An antibody Fv against a DUF6950 domain-containing protein

The starting design is an antibody Fv that meets a DUF6950 domain-containing protein from Limimaricola cinnabarinus with loops from both chains. All structures and binding effects described here come from computation rather than laboratory measurement.

Target sequence: MAGRLQRGTHDCLTAACATSLALWGRDPLAGGPPRYRTFTAAQRIIRAAGGILAWSRQTFEGAGMRLTDTPGPGDLALIETSRAKGGATYALCIGTGEYAAKATDGLAIVQGEIIGAWAWE

Starting design: VH: EVKLVESGGGLVAPGGSLKLSCAASGFTFISLGDSWVRQTPEKRLEWVAYINKDGSEKYYPDTVKGRFTISRDNAKNTLYLQMSSLKSEDTAIYYCIRRVNGKHYWGQGTTLTVSS VL: DVLMTQTPLSLPVSLGDQASISCRSSQTIAGDYFVYYLEWYLQKPGQSPKLLIYRALLRFSGVPDRFSGSGSGTDFTLKISRVEAEDLGVYYCFQYFKNPHTFGGGTKLEIK

Structure prediction before any mutation:
């Protein structure tokens, strides 16, 4: 392969959206999952949209979700994981300030600042 | 409602010391990072201190490094700025800023004047 | 240090005009996912700076939808679609990606 997908973010996106679909009956990826095979291709898609937050807004709000700054349980979130690297992950809110994301062996509790969050109502 | 109230400003002679406090209320979440920002008489805004959630990381610009110390007391929900070796250039309005749930909240400011 | 350059320094307008304020960073203020660590503030006379836009793009709670933020890379823009009297004051951009965190020099939005 010409490059490597950043596994954590892609896995977290698809897992969080699948869980949202299972919980709410509505798919945040209504336009289909993003199509890329390399880290460079993923960066190109994200950059062309204006960054991961802009891409997420276009995607989730386009599917009918509402941007919120007070996510509740079951709401979709994009969480900062490292300020120094600009790292981020998709997760689901499970309680006040608590988020769950896909990890290698299941789910991990993620702590970090909200970059963006979305609810179906 | 998030509310931040600074206190401890005043008039100090050059070389003096002063400690600012910032009391916070209306938070339902722990602040993930706090800062002090000052505004000079020329209206320039300058970040002067940062502290993360548990106090394990602190950062200062070179203009105040070694003279200013930021600290926080999570039990009292209070942020502090200890200032020493004060110079006339430190004259400014000092704002506390707390980052809660991805957003920066600002207090009303407290004024420090360093003059002989 | 990341230098934040705002243009223009002063922006005279008539009420109802569109206004556009530019902010450029001397270095990238984003990581691999292009999360932009940029905020816009408005300071009215006698008040503390108030957050308008965070993450370059998102309106803070209570900010009217006539305000919008855009940009990528090192170039960022704040737009006001129809200026109202309450919008007058000094606008600042702010980066918090790299230490020290730095502000732009300000743009004064004022009546012609």
């Amino acid at each position: 392969m010409a490059g490597r997908l950043q596994r954590g973010t892609h896995d977290c996106l698809t897992a969080a959206c699948a869980t949202s679909l299972a919980l709410w009956g509505r798919d945040p990826l209504a336009g289909g999952p993003p199509r890329y095979r390399t880290f460079t291709a993923a960066q190109r898609i994200i950059r062309a949209a204006g960054g991961i937050l802009a891409w997420s807004r276009q995607t989730f709000e386009g599917a009918g979700m509402r941007l919120t700054d007070t996510p509740g349980p079951g709401d979709l979130a994009l969480i900062e994981t490292s300020r120094a690297k600009g790292g981020a992950t998709y997760a689901l809110c499970i309680g006040t300030g608590e988020y769950a994301a896909k990890a290698t062996d299941g789910l991990a509790i993620v702590q970090g600042e909200i970059i963006g969050a979305w609810a179906w109502e | 409602e998030v509310k931040l109230v600074e206190s401890g400003g005043g008039l100090v002679a050059p070389g003096g010391s002063l400690k600012l406090s910032c009391a916070a209320s209306g938070f339902t979440f722990i602040s993930l990072g706090d800062s002090w920002v000052r505004q000079t008489p020329e209206k320039r805004l300058e970040w002067v201190a940062y502290i993360n959630k548990d106090g394990s990381e602190k950062y200062y610009p070179d203009t105040v490094k070694g003279r200013f110390t930021i600290s926080r007391d999570n039990a009292k929900n209070t942020l502090y700025l200890q200032m020493s070796s004060l110079k006339s250039e430190d004259t400014a309005i000092y704002y506390c800023i707390r980052r809660v749930n991805g957003k920066h909240y600002w207090g009303q400011g407290t004024t420090l004047t360093v003059s002989s | 240090d990341v230098l934040m350059t705002q243009t223009p320094l002063s922006l005279p307008v008539s009420l109802g005009d569109q206004a556009s304020i530019s902010c450029r960073s001397s270095q990238t203020i984003a990581g691999d996912y292009f999360v932009y660590y940029l905020e816009w503030y408005l300071q009215k006379p006698g008040q503390s700076p108030k957050l308008l836009i965070y993450r370059a793009l998102l309106r803070f709670s209570g900010v009217p939808d006539r305000f919008s933020g855009s940009g990528s890379g090192t170039d960022f823009t704040l737009k006001i679609s129809r200026v109202e009297a309450e919008d007058l004051g000094v606008y600042y951009c702010f980066q918090y990606f790299k230490n020290p965190h730095t502000f732009g020099g300000g743009t004064k939005l004022e009546i012609k």

Numbering runs sequentially along each chain. Light-chain CDR-L1 and CDR-L2 lie across the target's helices, around Q43, R47, I52 and L53, and reach its strand residues E80 and I115. The heavy chain faces target loops bearing D69, T96 and E113. Each trial edits the template, the best design so far.

The first trial combines heavy-chain G102D with light-chain R55K. G102, in CDR-H3, only grazes target E113 and I114, while R55, in CDR-L2, rests on target L53 and I115 and forms a salt bridge with E113. The variant's predicted affinity is lower than the template's, and it is dropped. No reliable pose emerges. Aspartate may be repelled by E113, or lysine may lack arginine's reach.

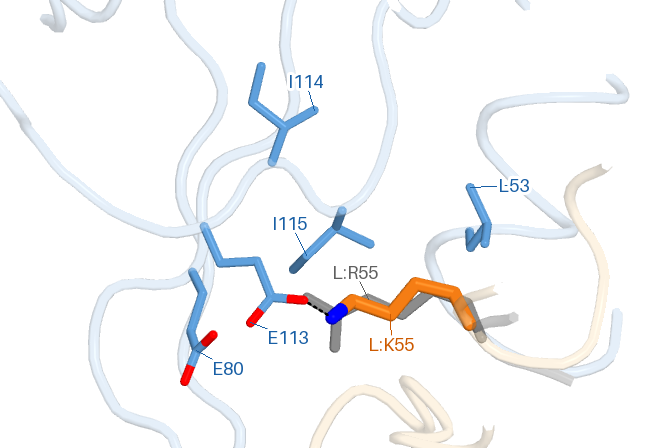
Light-chain R55K near target L53, E113 and I115, with the old side chain gray, the new one orange and target residues blue. In every panel, a dashed line is a polar contact in that particular model; only those that persist from model to model count as bonds in the text.

The second trial is heavy-chain L32H, in CDR-H1, where leucine lies against target E113. The variant is likely a far better binder and becomes the template. Histidine keeps that contact, while heavy-chain N101 and G102 gain hydrogen bonds to the backbone of target I114 and to E113, respectively. A polar ring probably suits this acidic neighbor better than leucine and may help CDR-H3 settle.

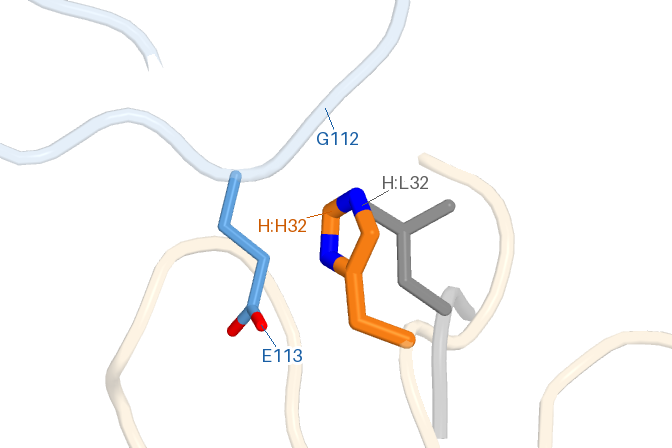
Heavy-chain L32H beside target G112 and E113.

The third trial pairs heavy-chain G102T with light-chain L57R. The glycine backbone now hydrogen-bonds to target E113, and L57, in CDR-L2, covers target L53 and A54. Following these edits, predicted binding is greatly reduced, and the template stands. The variant cannot be placed with confidence. Branched threonine could distort CDR-H3, and arginine brings charge to a nonpolar patch, but their effects cannot be separated.

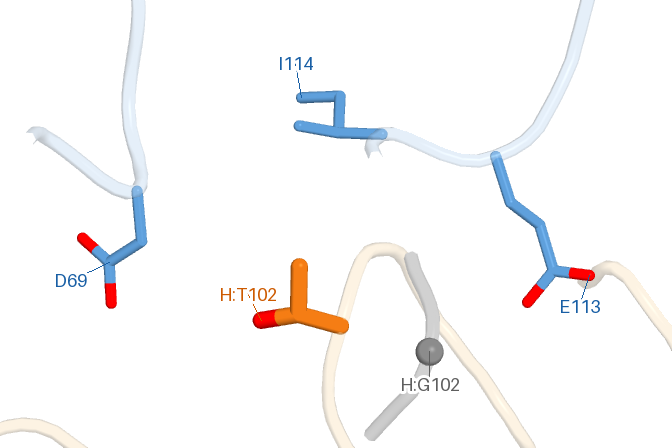
Heavy-chain G102T, laid onto the template's pose, with target D69, E113 and I114.

The fourth trial is light-chain F34V/L58N. F34, in CDR-L1, lies along target Q43, I46 and R47, and L58, in CDR-L2, meets target L53 and R57. Computed affinity declines steeply from the template, so neither edit is kept. The pose is uncertain. Both edits remove hydrophobic surface, which plausibly weakens the hold on the helices.

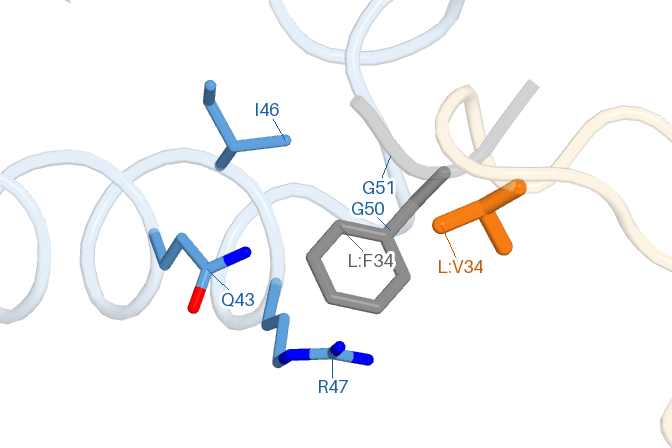
Light-chain F34V with target Q43, I46 and R47.

The fifth trial joins heavy-chain G102Y, at the glycine bonded to target E113, with light-chain F34Y, at the ring against target Q43, I46 and R47. Predicted affinity is far lower, and the template is unchanged. Y34 keeps the same neighbors. Y102 lies against target D69 and I114 but lacks the bond to E113. Heavy-chain N101 also loses its bond to I114, and heavy-chain F29 leaves target T96 and G97. This suggests that bulk in CDR-H3 is disruptive, although the added hydroxyl at light-chain 34 may contribute.

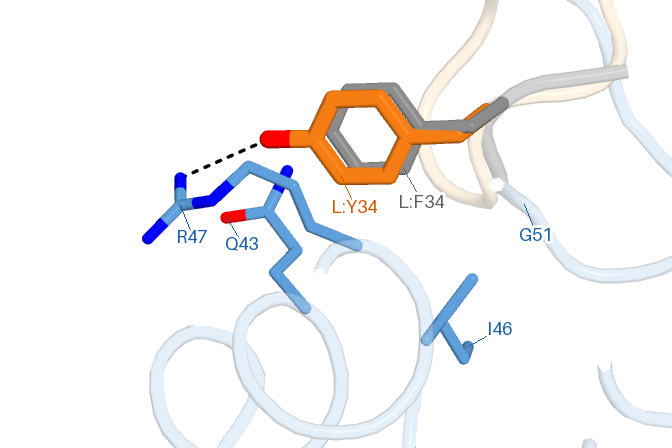
Light-chain F34Y with target Q43, I46 and R47.

The sixth trial, light-chain Y37F, concerns a CDR-L1 tyrosine that touches and hydrogen-bonds to target E80. The variant is likely a poorer binder and is set aside. Phenylalanine still meets E80 and reaches target K85 and G86, but cannot form the hydrogen bond, and light-chain Y33 loses some packing. The hydroxyl appears to be worth more than the new contacts.

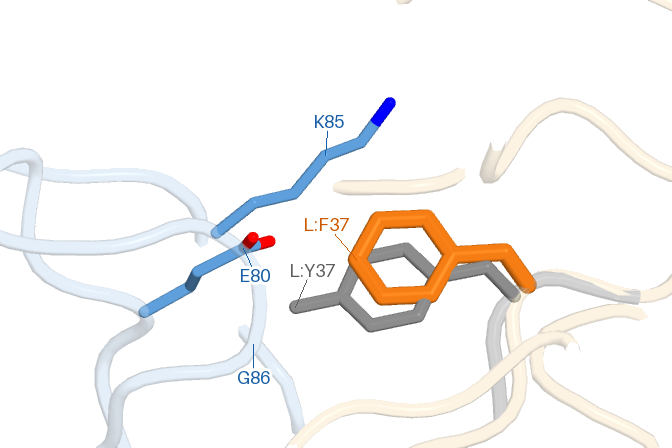
Light-chain Y37F among target E80, K85 and G86.

The seventh trial is light-chain Y54K, at a framework residue that only brushes target D69. With this edit, modelled binding is reduced, and the tyrosine stays. Lysine forms a salt bridge with D69, but heavy-chain N101 loses its hold on target I114 and heavy-chain F29 slips off G97. The ion pair apparently does not repay these losses.

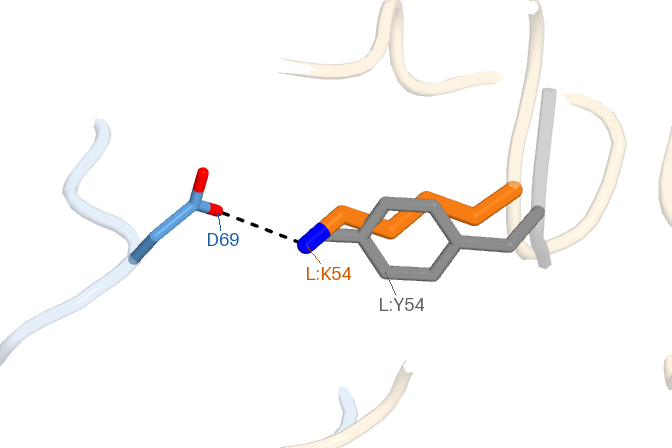
Light-chain Y54K beside target D69.

The eighth trial combines heavy-chain H32M with light-chain Y33I. H32 rests on target E113. Y33, in CDR-L1, lies among target Q6, T9, F39, I46 and I52, hydrogen-bonding to Q6, T9 and I52. Computed affinity shows no clear departure from the template, which is retained. The pose shifts: M32 just grazes target G112, I33 keeps only I52, and CDR-H3 loses hydrogen bonds to E113 and I114. New contacts, from light-chain F34 to target A2 and G51 and from heavy-chain K103 to D69, may compensate.

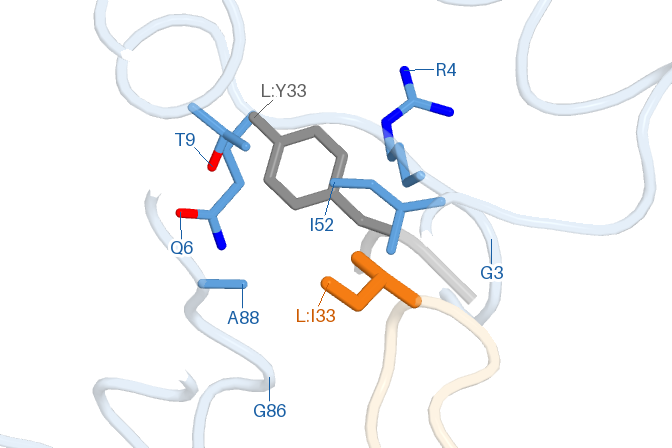
Light-chain Y33I with target Q6, T9 and I52.

The ninth trial pairs heavy-chain R99K with light-chain V35I. R99, in CDR-H3, forms a salt bridge with target E113, and V35, in CDR-L1, touches target I115. Predicted affinity is lower, so both edits are discarded. Lysine keeps the bridge but sits near the like charge of target R83. Isoleucine adds contact with target I52, while heavy-chain N101 loses its bond to I114. Either conservative change may disturb a close fit.

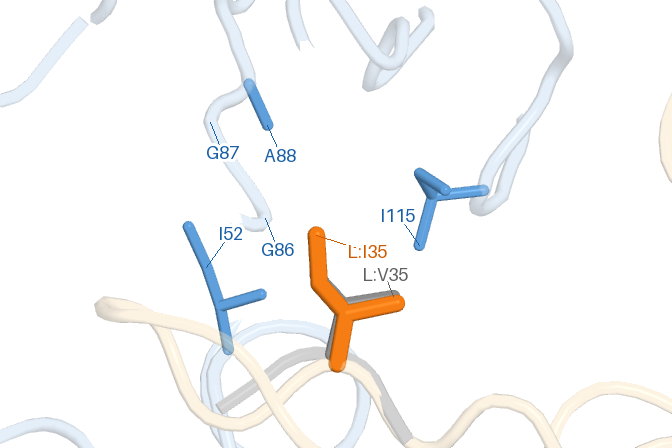
Light-chain V35I with target I52 and I115.

The tenth trial is light-chain L57I/Y96E. L57 covers target L53 and A54, while Y96, in CDR-L3, has no steady partner in this template. The variant is likely a better binder, and both edits are carried forward. Isoleucine keeps the same neighbors, and glutamate engages target R83 through a salt bridge and a backbone hydrogen bond. Charge pairing is a plausible cause, though this trial alone cannot establish it.

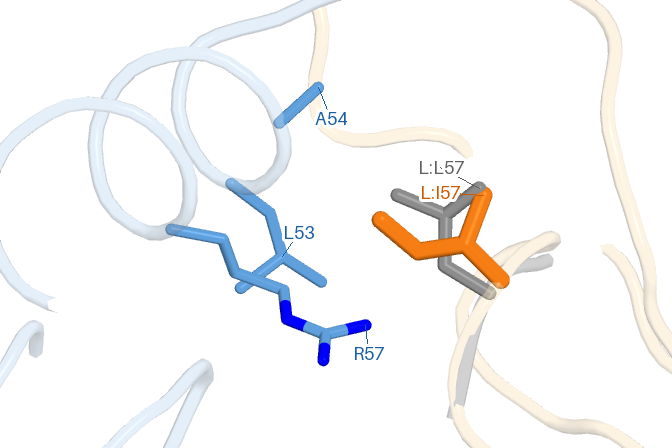
Light-chain L57I against target L53, A54 and R57.

The eleventh trial is heavy-chain F29Y, at a CDR-H1 ring resting on target T96. Following this edit, predicted binding is essentially unaltered, and the template stands. Tyrosine also reaches target G97, but its hydroxyl finds no hydrogen-bond partner on the target, which may explain the indifference.

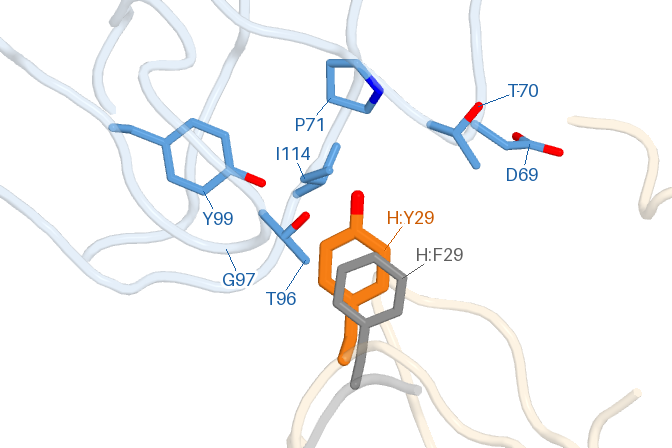
Heavy-chain F29Y near target T96 and G97.

The twelfth trial combines heavy-chain F29Y, again at the ring on target T96, with light-chain R55Y. R55 lies on target L53 and I115, pairs with E113 and bonds to the I114 backbone, but is now close to R83. Computed affinity improves on the template, and both edits are adopted. Y29 touches T96 and G97 as before, while Y55 gives up the polar bonds and keeps L53 and I115. Since F29Y alone is neutral, R55Y probably supplies the gain, covering the hydrophobic pair without repelling R83.

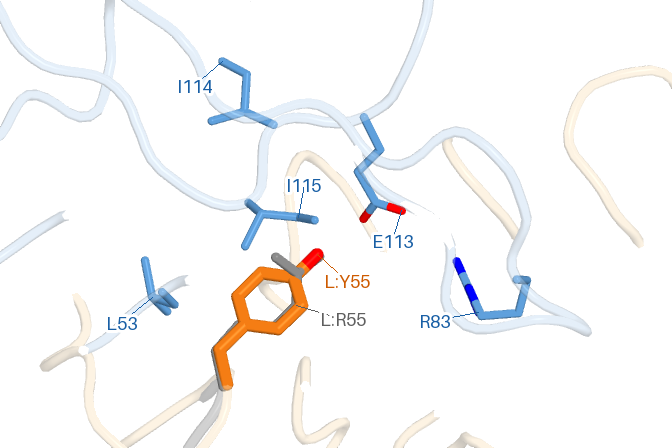
Light-chain R55Y among target L53, R83, E113 and I115.

The thirteenth trial, light-chain E96Y, returns tyrosine to the position that forms a salt bridge with target R83. Predicted affinity is lower, so glutamate stays. Tyrosine merely leans on R83, heavy-chain R99 switches from target E113 to E80, and heavy-chain N101 loses its bond to I114. This single edit supports the value of the acid, which may also steady the neighboring charges.

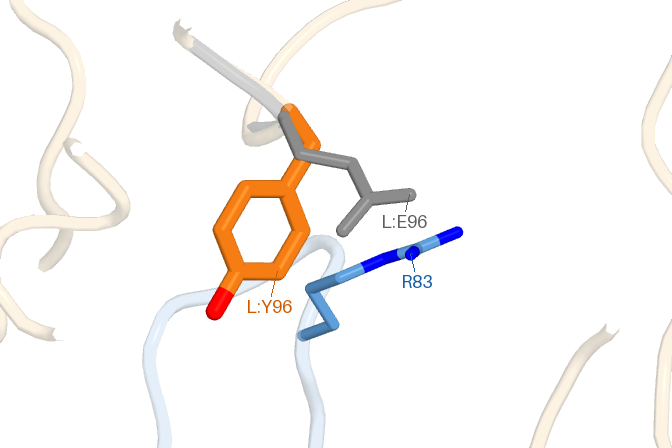
Light-chain E96Y beside target R83.

The fourteenth trial joins heavy-chain R99S with light-chain Y37P. R99 pairs with target E113, Y37 hydrogen-bonds to target E80, and both touch R83. The variant is likely a far poorer binder and is not kept. It has no dependable pose. Neither new side chain is likely to reach its acidic partner, and proline may also bend CDR-L1.

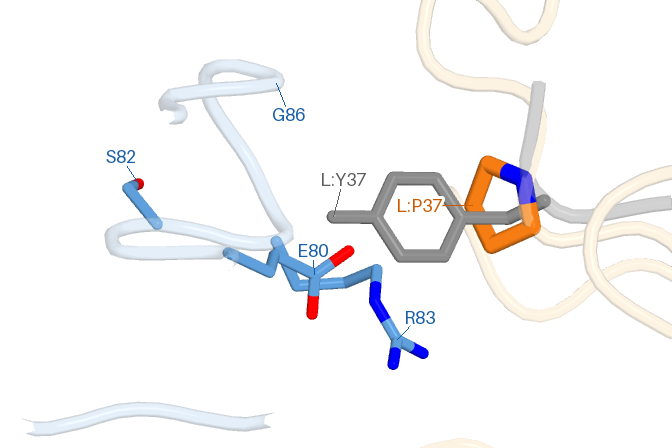
Light-chain Y37P with target E80, R83 and G86.

The best design is the template from the twelfth trial, carrying heavy-chain F29Y/L32H and light-chain R55Y/L57I/Y96E. It is predicted to bind far better than the start, with a confidently modelled interface.

Final design: VH: EVKLVESGGGLVAPGGSLKLSCAASGFTYISHGDSWVRQTPEKRLEWVAYINKDGSEKYYPDTVKGRFTISRDNAKNTLYLQMSSLKSEDTAIYYCIRRVNGKHYWGQGTTLTVSS VL: DVLMTQTPLSLPVSLGDQASISCRSSQTIAGDYFVYYLEWYLQKPGQSPKLLIYYAILRFSGVPDRFSGSGSGTDFTLKISRVEAEDLGVYYCFQEFKNPHTFGGGTKLEIK

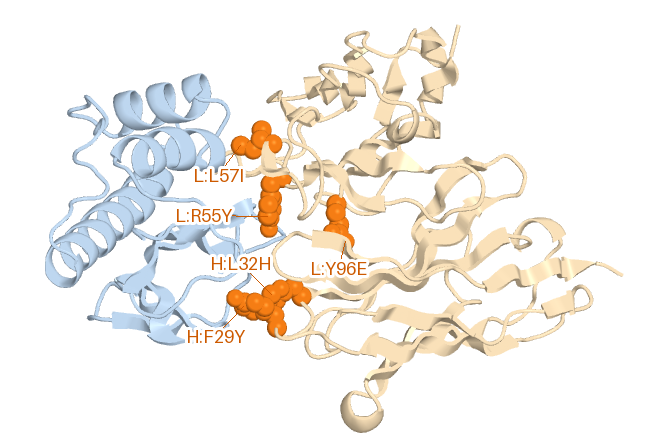
The final complex, with the target pale blue, the binder pale orange and side chains that differ from the start as orange spheres.

Against this target, the predictions favor hydrophobic cover for the helices and I115, alongside matched polar partners for E80, R83 and E113. On the light chain, that means phenylalanine at 34 against target R47, tyrosine at 55 over L53 and I115, and aliphatic residues at 57 and 58 around L53. Light-chain 37 is best as a tyrosine bonding to E80, and 96 as an acid facing R83. On the heavy chain, histidine at 32, arginine at 99 and glycine at 102 suit the surface around E113, with N101 bonding to the I114 backbone. Heavy-chain 29 accepts either phenylalanine or tyrosine, and light-chain Y33 appears replaceable, at least together with heavy-chain H32M.

The predictions disfavor losing the light-chain Y37 hydroxyl or placing lysine at light-chain 54. On the weaker evidence of paired edits, they also discourage side chains at heavy-chain 102, less hydrophobic cover on the helices, and new contacts won at the expense of CDR-H3's hold on target E113 and I114.